A single leucine on a helix of the target lies between the contact helices of this 85-residue minibinder, where aliphatic, aromatic and polar side chains all meet it. The target is an antirestriction protein from Bilophila, or possibly one domain of it.

Target sequence: MENLEMEIITATKVADEDRLNFWFRYVGMAKMLAFERHVYCWMRRLCPHYDGGYWEFYDLSNGGFYIAPADEKKMWLTWPGNYFNDEMSADAAGIVVTLYALNDFAEQISPAFGEKHRQLYDYIESHPEAQAIYAAID

Starting binder: MSPYYRGVAAANGGEPRAMLRHAYEKLVGTSDPAVKNEIFRAMVQIVEEAPEATRAVAEEIIKEFREKGETNYASLLKAVLEDLN

Folding the sequences together gives this model.
Amino acid sequence: MENLEMEIITATKVADEDRLNFWFRYVGMAKMLAFERHVYCWMRRLCPHYDGGYWEFYDLSNGGFYIAPADEKKMWLTWPGNYFNDEMSADAAGIVVTLYALNDFAEQISPAFGEKHRQLYDYIESHPEAQAIYAAID
Amino acid sequence: MSPYYRGVAAANGGEPRAMLRHAYEKLVGTSDPAVKNEIFRAMVQIVEEAPEATRAVAEEIIKEFREKGETNYASLLKAVLEDLN
Repeated sequence: MENLEMEIITATKVADEDRLNFWFRYVGMAKMLAFERHVYCWMRRLCPHYDGGYWEFYDLSNGGFYIAPADEKKMWLTWPGNYFNDEMSADAAGIVVTLYALNDFAEQISPAFGEKHRQLYDYIESHPEAQAIYAAID
Repeated sequence: MSPYYRGVAAANGGEPRAMLRHAYEKLVGTSDPAVKNEIFRAMVQIVEEAPEATRAVAEEIIKEFREKGETNYASLLKAVLEDLN
């Protein structure tokens, strides 16, 4: 039997006590608040009905990260820029808006965020809603 | 917006040194790690919005964190000050 060893990227929820170190690890403390605000601005832009809430933070096994609302409700995303208009889980929506924020930071702040964008992008194919995520970021 | 930031701003008339000291006192006065972290985020905002005015107080607070065994908060606040140079 041929050995089918595939690299699987896994997401691990960050414990509450590690949430500040999460920001130090990936973004730096001086950019923490700006990056969070940028992610939230993307969420409000894509999901006008979004009314806030608690967000979970995720470490990826390939060195990437994302943040997403800790809500089990589906979220309706509408993006005129690529005509996306569909629903997805809050977790998938978090990946979408984190990718947009990372891309903006890579272009405007530091190319180091480009590596984090690529690492999160590589995670998409492991996600059960990969097709919706790809469509939202096209 | 953090309710802790708003609270210390209201209590101190928006004066950043007093706000920072007040937030520190609230942080060390609670045992709930999630609440400590939320207050620390407010402290970061206070420093970032008034870095020159708060630097001396922030350096005192770093020493106080270390004296209390809060070495992680001390290191993180030091990192904020270094990034703002």

That leucine is the target's Leu20. With Phe24, Met29, Met32 and Leu33, it presents a hydrophobic surface to binder helices 3 and 5. All structures and outcomes here are a structural model's predictions, plausible but never checked by experiment. Each step mutates the best design so far, which at first is the starting binder.

## Step 1: E48A and L76M

The binder's Glu48 grazes target Met29, Ala30 and Leu33, while its Leu76 rests against Leu20, Phe24 and Met29. Would the binder bind better or worse after E48A and L76M?

Worse, the model predicts, and neither mutation is kept. The variant cannot be placed reliably on the target, so its contacts offer no explanation, and either change could be responsible.

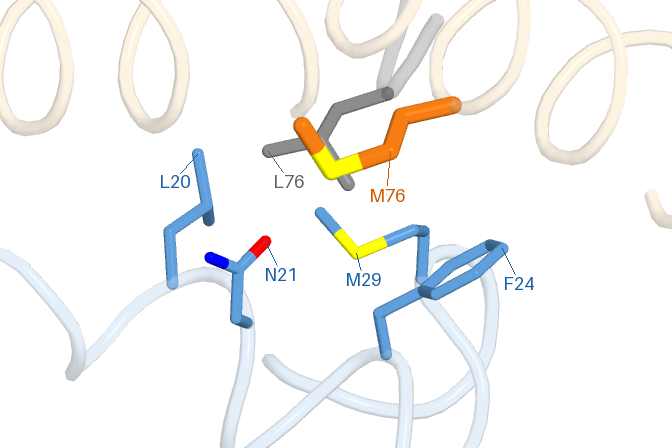
L76M, with the old side chain in gray, the new one in orange and target Leu20, Asn21, Phe24 and Met29 in blue. Only one of the repeated predictions is pictured each time, with dashes for its possible hydrogen bonds; some don't hold up in repeat predictions, and the text doesn't count them.

## Step 2: R41M

Arg41, on binder helix 3, lies against target Leu20 and forms a salt bridge with Glu36. Is binding diminished in the R41M variant?

Yes, predicted binding is diminished, so Arg41 stays. No dependable bound structure emerges. Methionine is long but uncharged, which makes the loss of the salt bridge a likely cause.

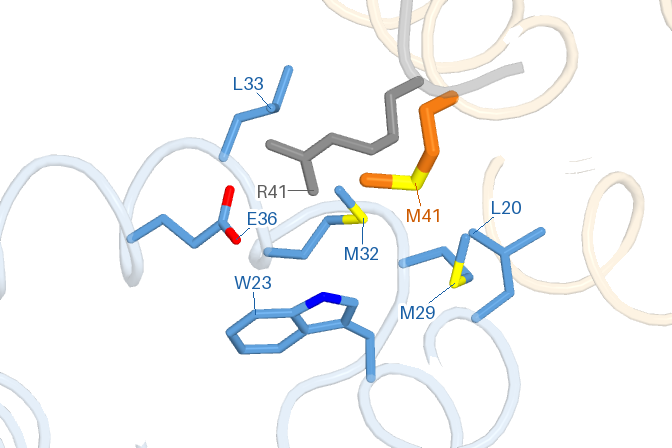
R41M near target Leu20, Met32, Leu33 and Glu36.

## Step 3: V44L

One turn further along, the binder's Val44 touches target Met32. What's the verdict on V44L?

Unfavourable, with weaker binding expected, and valine is retained. The model is unsure how this variant docks. Leucine reaches further than valine and may be too large for the space beside Met32.

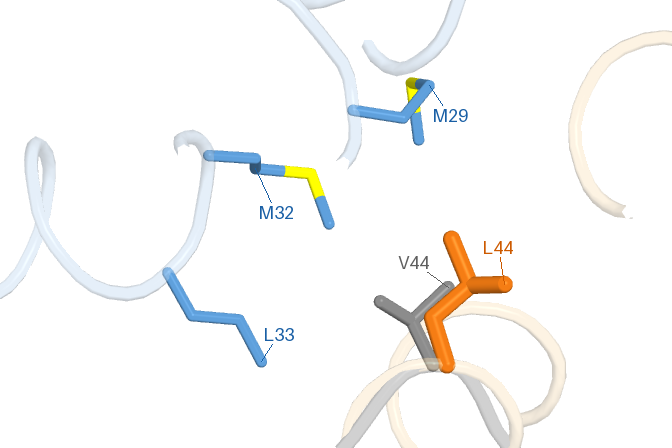
V44L superimposed on the earlier design's pose, with target Met29, Met32 and Leu33.

## Step 4: N37Q

Asn37, also on binder helix 3, hydrogen-bonds to the backbone of target Asp16 and contacts Leu20. Would the N37Q variant be preferred over the best design so far?

No, the starting binder is predicted to bind better and remains the reference. Glutamine carries the same amide one carbon further out, which might fit poorly in this version of the interface, but there is no trustworthy pose to check.

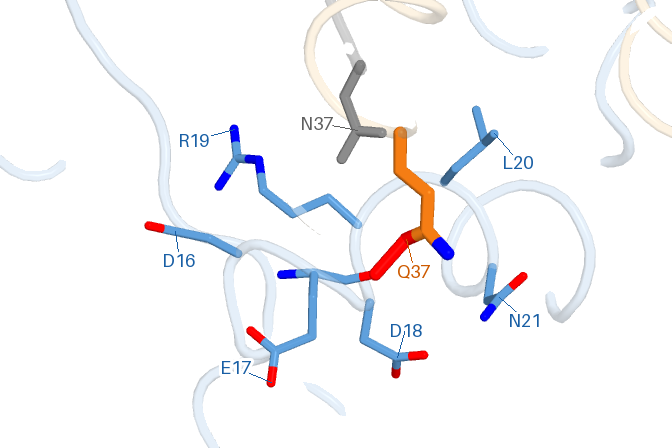
N37Q beside the target stretch from Asp16 to Asn21.

## Step 5: V80L

Val80, on binder helix 5, sits against target Met29. Would the binder bind better or worse after V80L?

Far better, by prediction, and this becomes the best design so far. Leu80 keeps the Met29 contact and also reaches target Ala30. The longer side chain probably fills space that valine leaves open, burying more hydrophobic surface. Compare position 44, where the same substitution has the opposite effect.

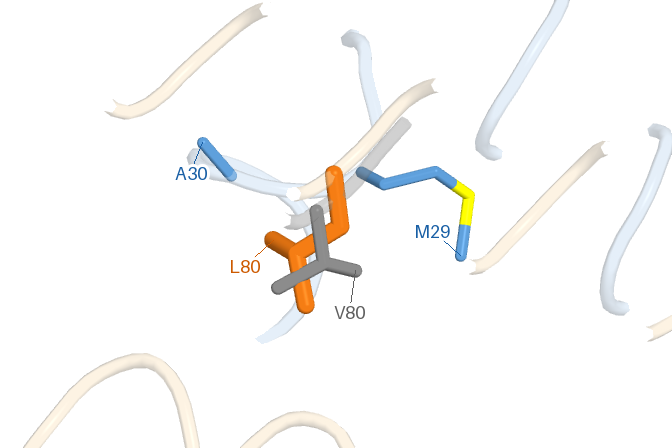
V80L with target Met29 and Ala30.

## Step 6: L76F

Leu76, a turn earlier on that binder helix, spans target Leu20, Phe24 and Met29. Does L76F diminish binding?

Yes, modelled binding is greatly diminished, and Leu76 stays. Phe76 touches Phe24, Met29 and now Met32, but loses Leu20. The flat, rigid ring seems unable to settle where the branched leucine does.

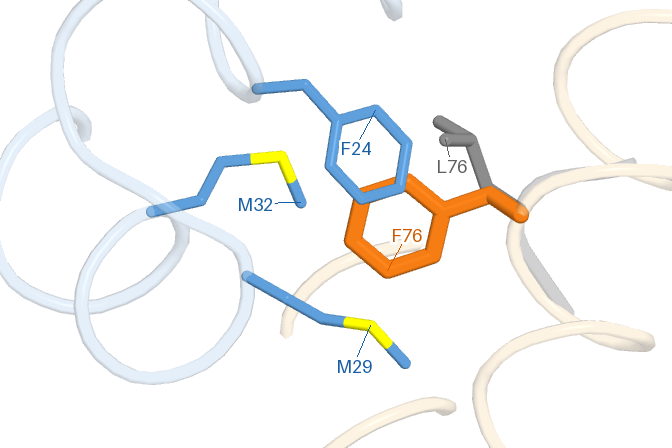
L76F, with the old binder superimposed on the new pose, beside target Phe24, Met29 and Met32.

## Step 7: N37Q and D83E

In the best design so far, Asn37 touches only target Leu20, and Asp83, near the end of binder helix 5, touches target Ala30. What's the verdict on N37Q with D83E?

Favourable: predicted binding improves, and both mutations are carried forward. Gln37 keeps Leu20 and hydrogen-bonds to the Asp16 backbone. Glu83 lies along target Gly28, Met29 and Ala30, hydrogen-bonding to the backbone of Met29 and Ala30. Meanwhile, binder Gln45 and Glu48 ease away from Leu33 and Ala30, respectively.

Backbone NH groups at the start of a helix often lack partners, and glutamate's extra carbon probably brings its carboxylate within reach of them. This step alone cannot divide the credit between the mutations.

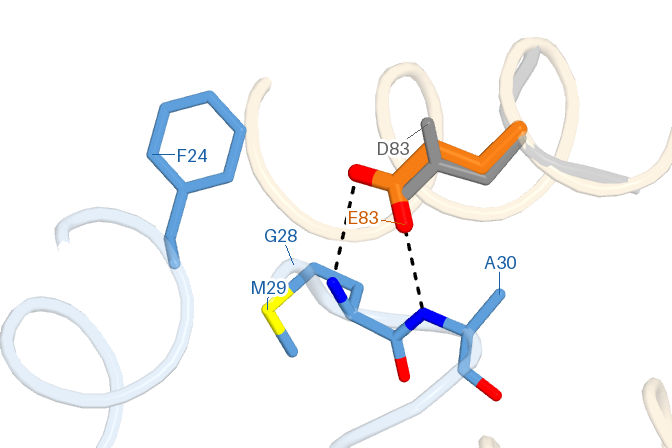
D83E with target Phe24, Gly28, Met29 and Ala30.

## Step 8: Q37M and E48V

The binder's Gln37 engages the target's Asp16 backbone and Leu20, while its Glu48 only skims Met29, Ala30, Lys31 and Leu33. Would a variant with Q37M and E48V be preferred for engaging the target?

No; neither design is expected to bind better, so the mutations are set aside. Met37 loses the hydrogen bond but touches target Glu17 and Leu20. Val48 just brushes Ala30, and binder Val44 loses contact with Leu33. The hydrogen bond may be worth little, or new packing may offset its loss.

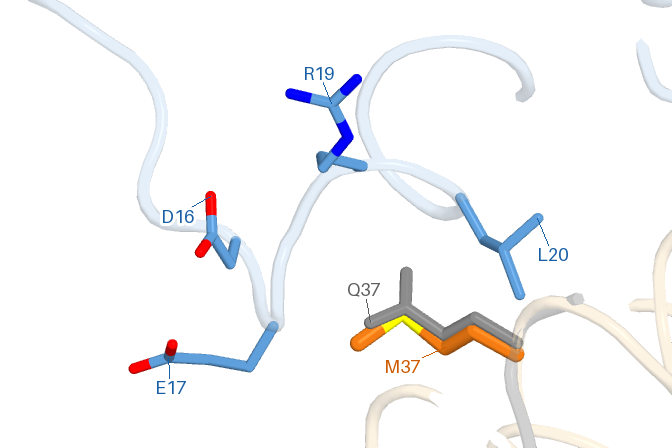
Q37M with target Asp16, Glu17, Arg19 and Leu20.

## Step 9: L80V and E83H

The binder's Leu80 covers target Met29 and Ala30, and its Glu83 bonds to their backbone. Would binding be better or worse after L80V and E83H?

Far worse, according to the model, which finds no convincing placement, and both are dropped. Returning to valine presumably gives up the gain of step 5. Histidine also lacks glutamate's negative charge, though its share of the loss is unknown.

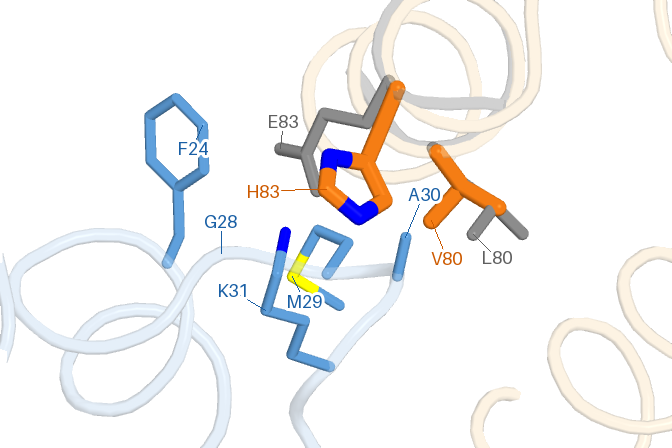
L80V and E83H superimposed on the earlier design's pose, with target Phe24 and Gly28 through Lys31.

## Step 10: Q37I and E48I

Binder Gln37 meets target Asp16 and Leu20, and binder Glu48 sits at the fringe of the interface. Is binding diminished with Q37I and E48I?

No, it is computed to be about the same, and the best design so far stands. Ile37 keeps Leu20 without the hydrogen bond, Ile48 rests on target Ala30, and binder Gln45 regains Leu33. Added nonpolar contact may make up for whatever the amide supplies.

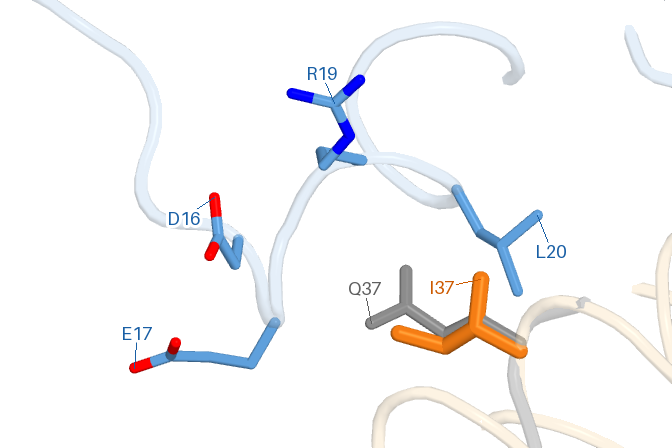
Q37I with target Asp16, Glu17, Arg19 and Leu20.

## Step 11: Q37L and E48A

Again the binder has Gln37 against target Asp16 and Leu20, with Glu48 lightly touching the region around Ala30. What's the verdict on Q37L with E48A?

Strongly unfavourable, with much weaker predicted binding, so neither is kept. Leu37 touches Leu20 without the hydrogen bond, and Ala48 makes no lasting contact. Binder Gln45 regains Leu33, but Glu83 loses its packing against Ala30.

Steps 8 and 10 tolerate losing the same hydrogen bond, so that alone is an unlikely cause. Alanine may be too small to support the interface near Ala30, or leucine's shape may suit position 37 poorly. E48A also appears in step 1, but never on its own.

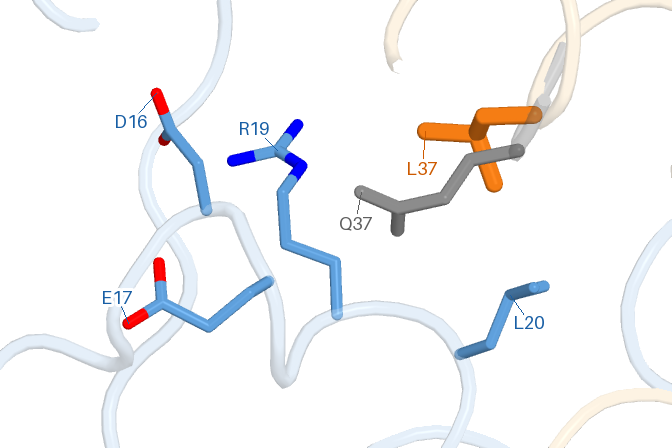
Q37L with target Asp16, Glu17, Arg19 and Leu20.

## Step 12: Q37N

Q37N shortens the binder side chain that reaches the target's Asp16 backbone and Leu20. Would this variant be preferred over the best design so far?

No; the two are predicted to bind similarly, and Gln37 stays. Asn37 contacts Leu20 without the hydrogen bond, and binder Gln45 picks up Leu33. Since undoing N37Q costs so little, D83E probably supplies most of the gain in step 7.

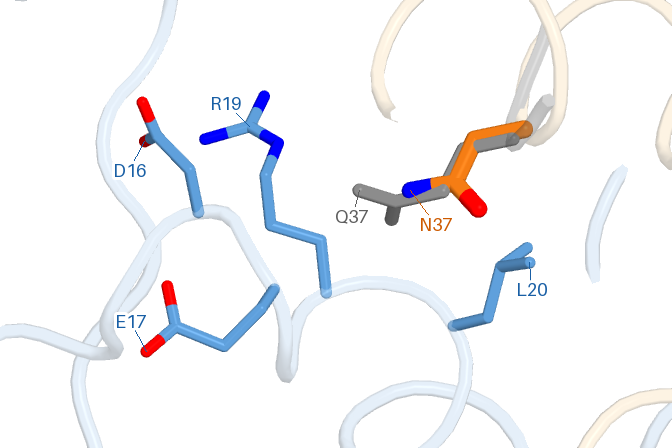
Q37N with target Asp16, Glu17, Arg19 and Leu20.

## Step 13: A79S and L80A

On binder helix 5, Ala79 touches target Phe24, and Leu80 touches Met29 and Ala30. Would the binder bind better or worse after A79S and L80A?

Much worse in the prediction, and both are discarded. Ser79 still meets Phe24, but Ala80 scarcely reaches Met29. On helix 3, Arg41 gains target Met32, and Gln45 replaces Val44 against Leu33. Lost bulk at position 80 is the likelier cause, given step 5, although a hydroxyl beside Phe24 could also cost something.

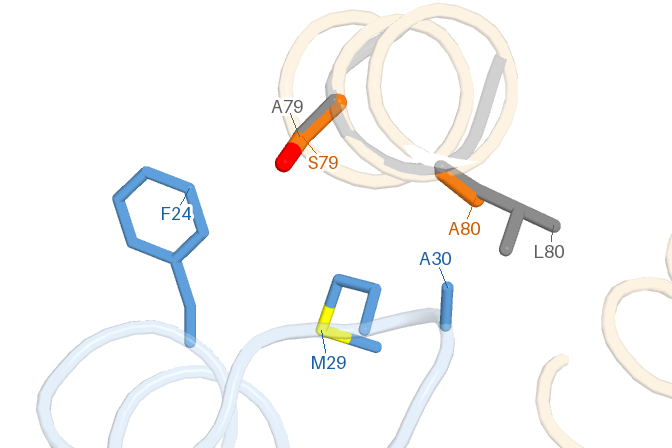
A79S and L80A with target Phe24, Met29 and Ala30.

## Step 14: E83I

The binder's Glu83 lies against target Gly28, Met29 and Ala30 and accepts backbone hydrogen bonds there. Is binding diminished in the E83I variant?

Yes, predicted binding falls sharply, so Glu83 is retained. The bound arrangement is uncertain, but an isoleucine side chain cannot accept hydrogen bonds and would probably leave those backbone groups unsatisfied.

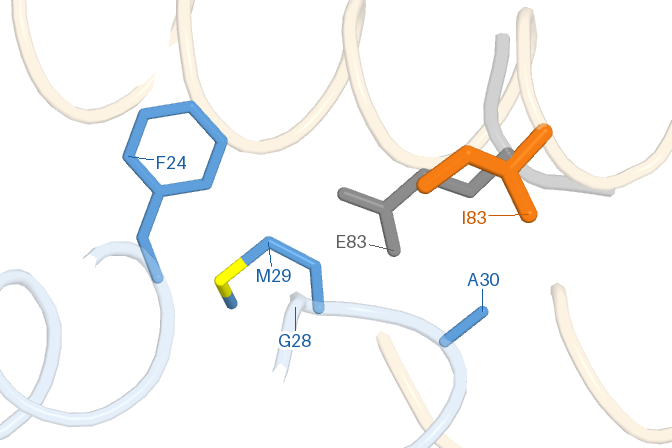
E83I superimposed on the earlier design's pose, with target Phe24, Gly28, Met29 and Ala30.

## Step 15: E83L

Leucine suits helices better than isoleucine does. What's the verdict on E83L, which replaces the same binder glutamate at the backbone of target Met29 and Ala30?

Very unfavourable, with far weaker binding expected, and glutamate stays. Again the model settles on no reliable complex. Similar losses with differently branched side chains suggest that the missing carboxylate matters more than the shape of its replacement.

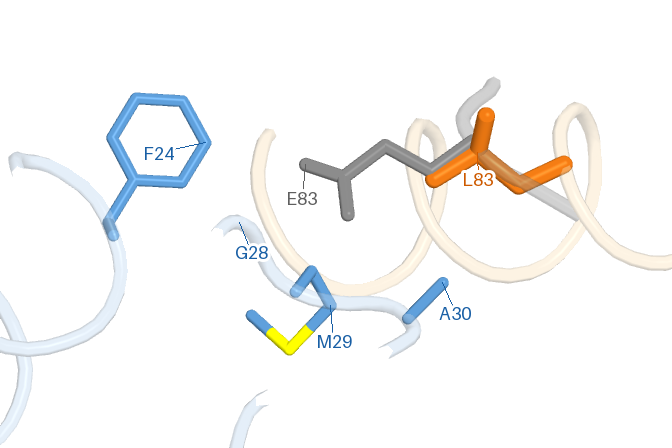
E83L with target Phe24, Gly28, Met29 and Ala30.

## Step 16: A56G and Y73F

Ala56, on binder helix 4, has no consistent target contact, while Tyr73, on helix 5, leans on target Leu20. Would a variant with A56G and Y73F be preferred?

No; computed binding is about equal, and neither is adopted. Gly56 remains out of steady contact, Phe73 keeps Leu20, and binder Gln45 gains Leu33. The ring at 73 appears to do the work, with little help from the hydroxyl.

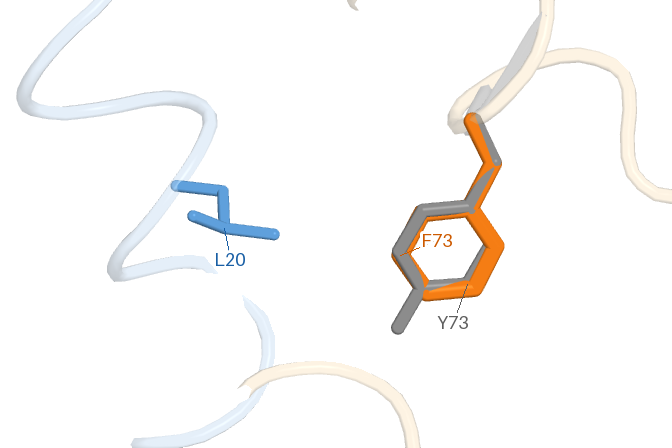
Y73F with target Leu20.

## Step 17: R41K

In the best design so far, Arg41 forms a salt bridge with target Glu36. Would the binder bind better or worse after R41K?

Neither: it is predicted to be similar, so Arg41 remains. Lys41 preserves the salt bridge and also touches target Leu20 and Leu33. Together with R41M, this suggests that positive charge is the important feature here.

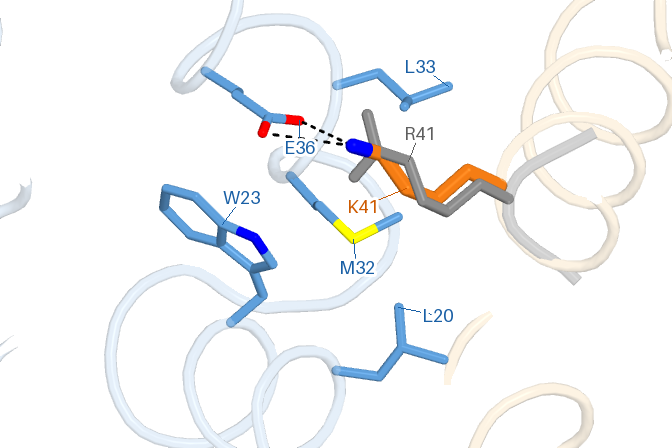
R41K near target Leu20, Met32, Leu33 and Glu36.

## The best design and what the target wants

The best design overall comes from step 7 and carries N37Q, V80L and D83E. It is predicted to bind far better than the start, with a confidently modelled interface.

Final binder: MSPYYRGVAAANGGEPRAMLRHAYEKLVGTSDPAVKQEIFRAMVQIVEEAPEATRAVAEEIIKEFREKGETNYASLLKALLEELN

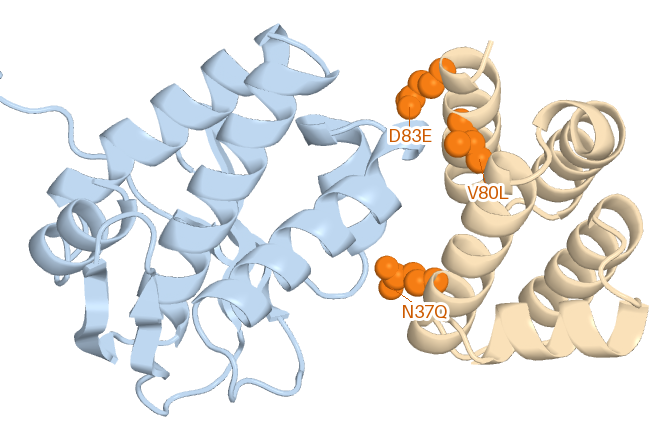
The whole final complex, with the target in pale blue, the binder in pale orange and side chains that differ from the start as orange spheres.

The predictions most clearly favour a close fit around target Met29 and Ala30, with leucine at binder position 80 to cover them and glutamate at 83 to hydrogen-bond to their backbone. They also favour leucine at 76 and valine at 44 on the hydrophobic surface, and arginine or lysine at 41 opposite target Glu36. Target Leu20 is flanked by binder Phe40 and an aromatic ring at 73, either tyrosine or phenylalanine. Binder Asn72 hydrogen-bonds to target Asn21, though like Phe40 it is never varied. Once Leu80 and Glu83 are present, position 37 accepts several side chains that touch Leu20.

The predictions argue against shrinking binder position 80, placing a hydrophobic side chain at 83, removing the charge at 41, or adding bulk at 44 or 76. Alanine at 48, leucine at 37, methionine at 76, serine at 79 and histidine at 83 deserve caution, but each appears only alongside another mutation, so its own cost is unresolved.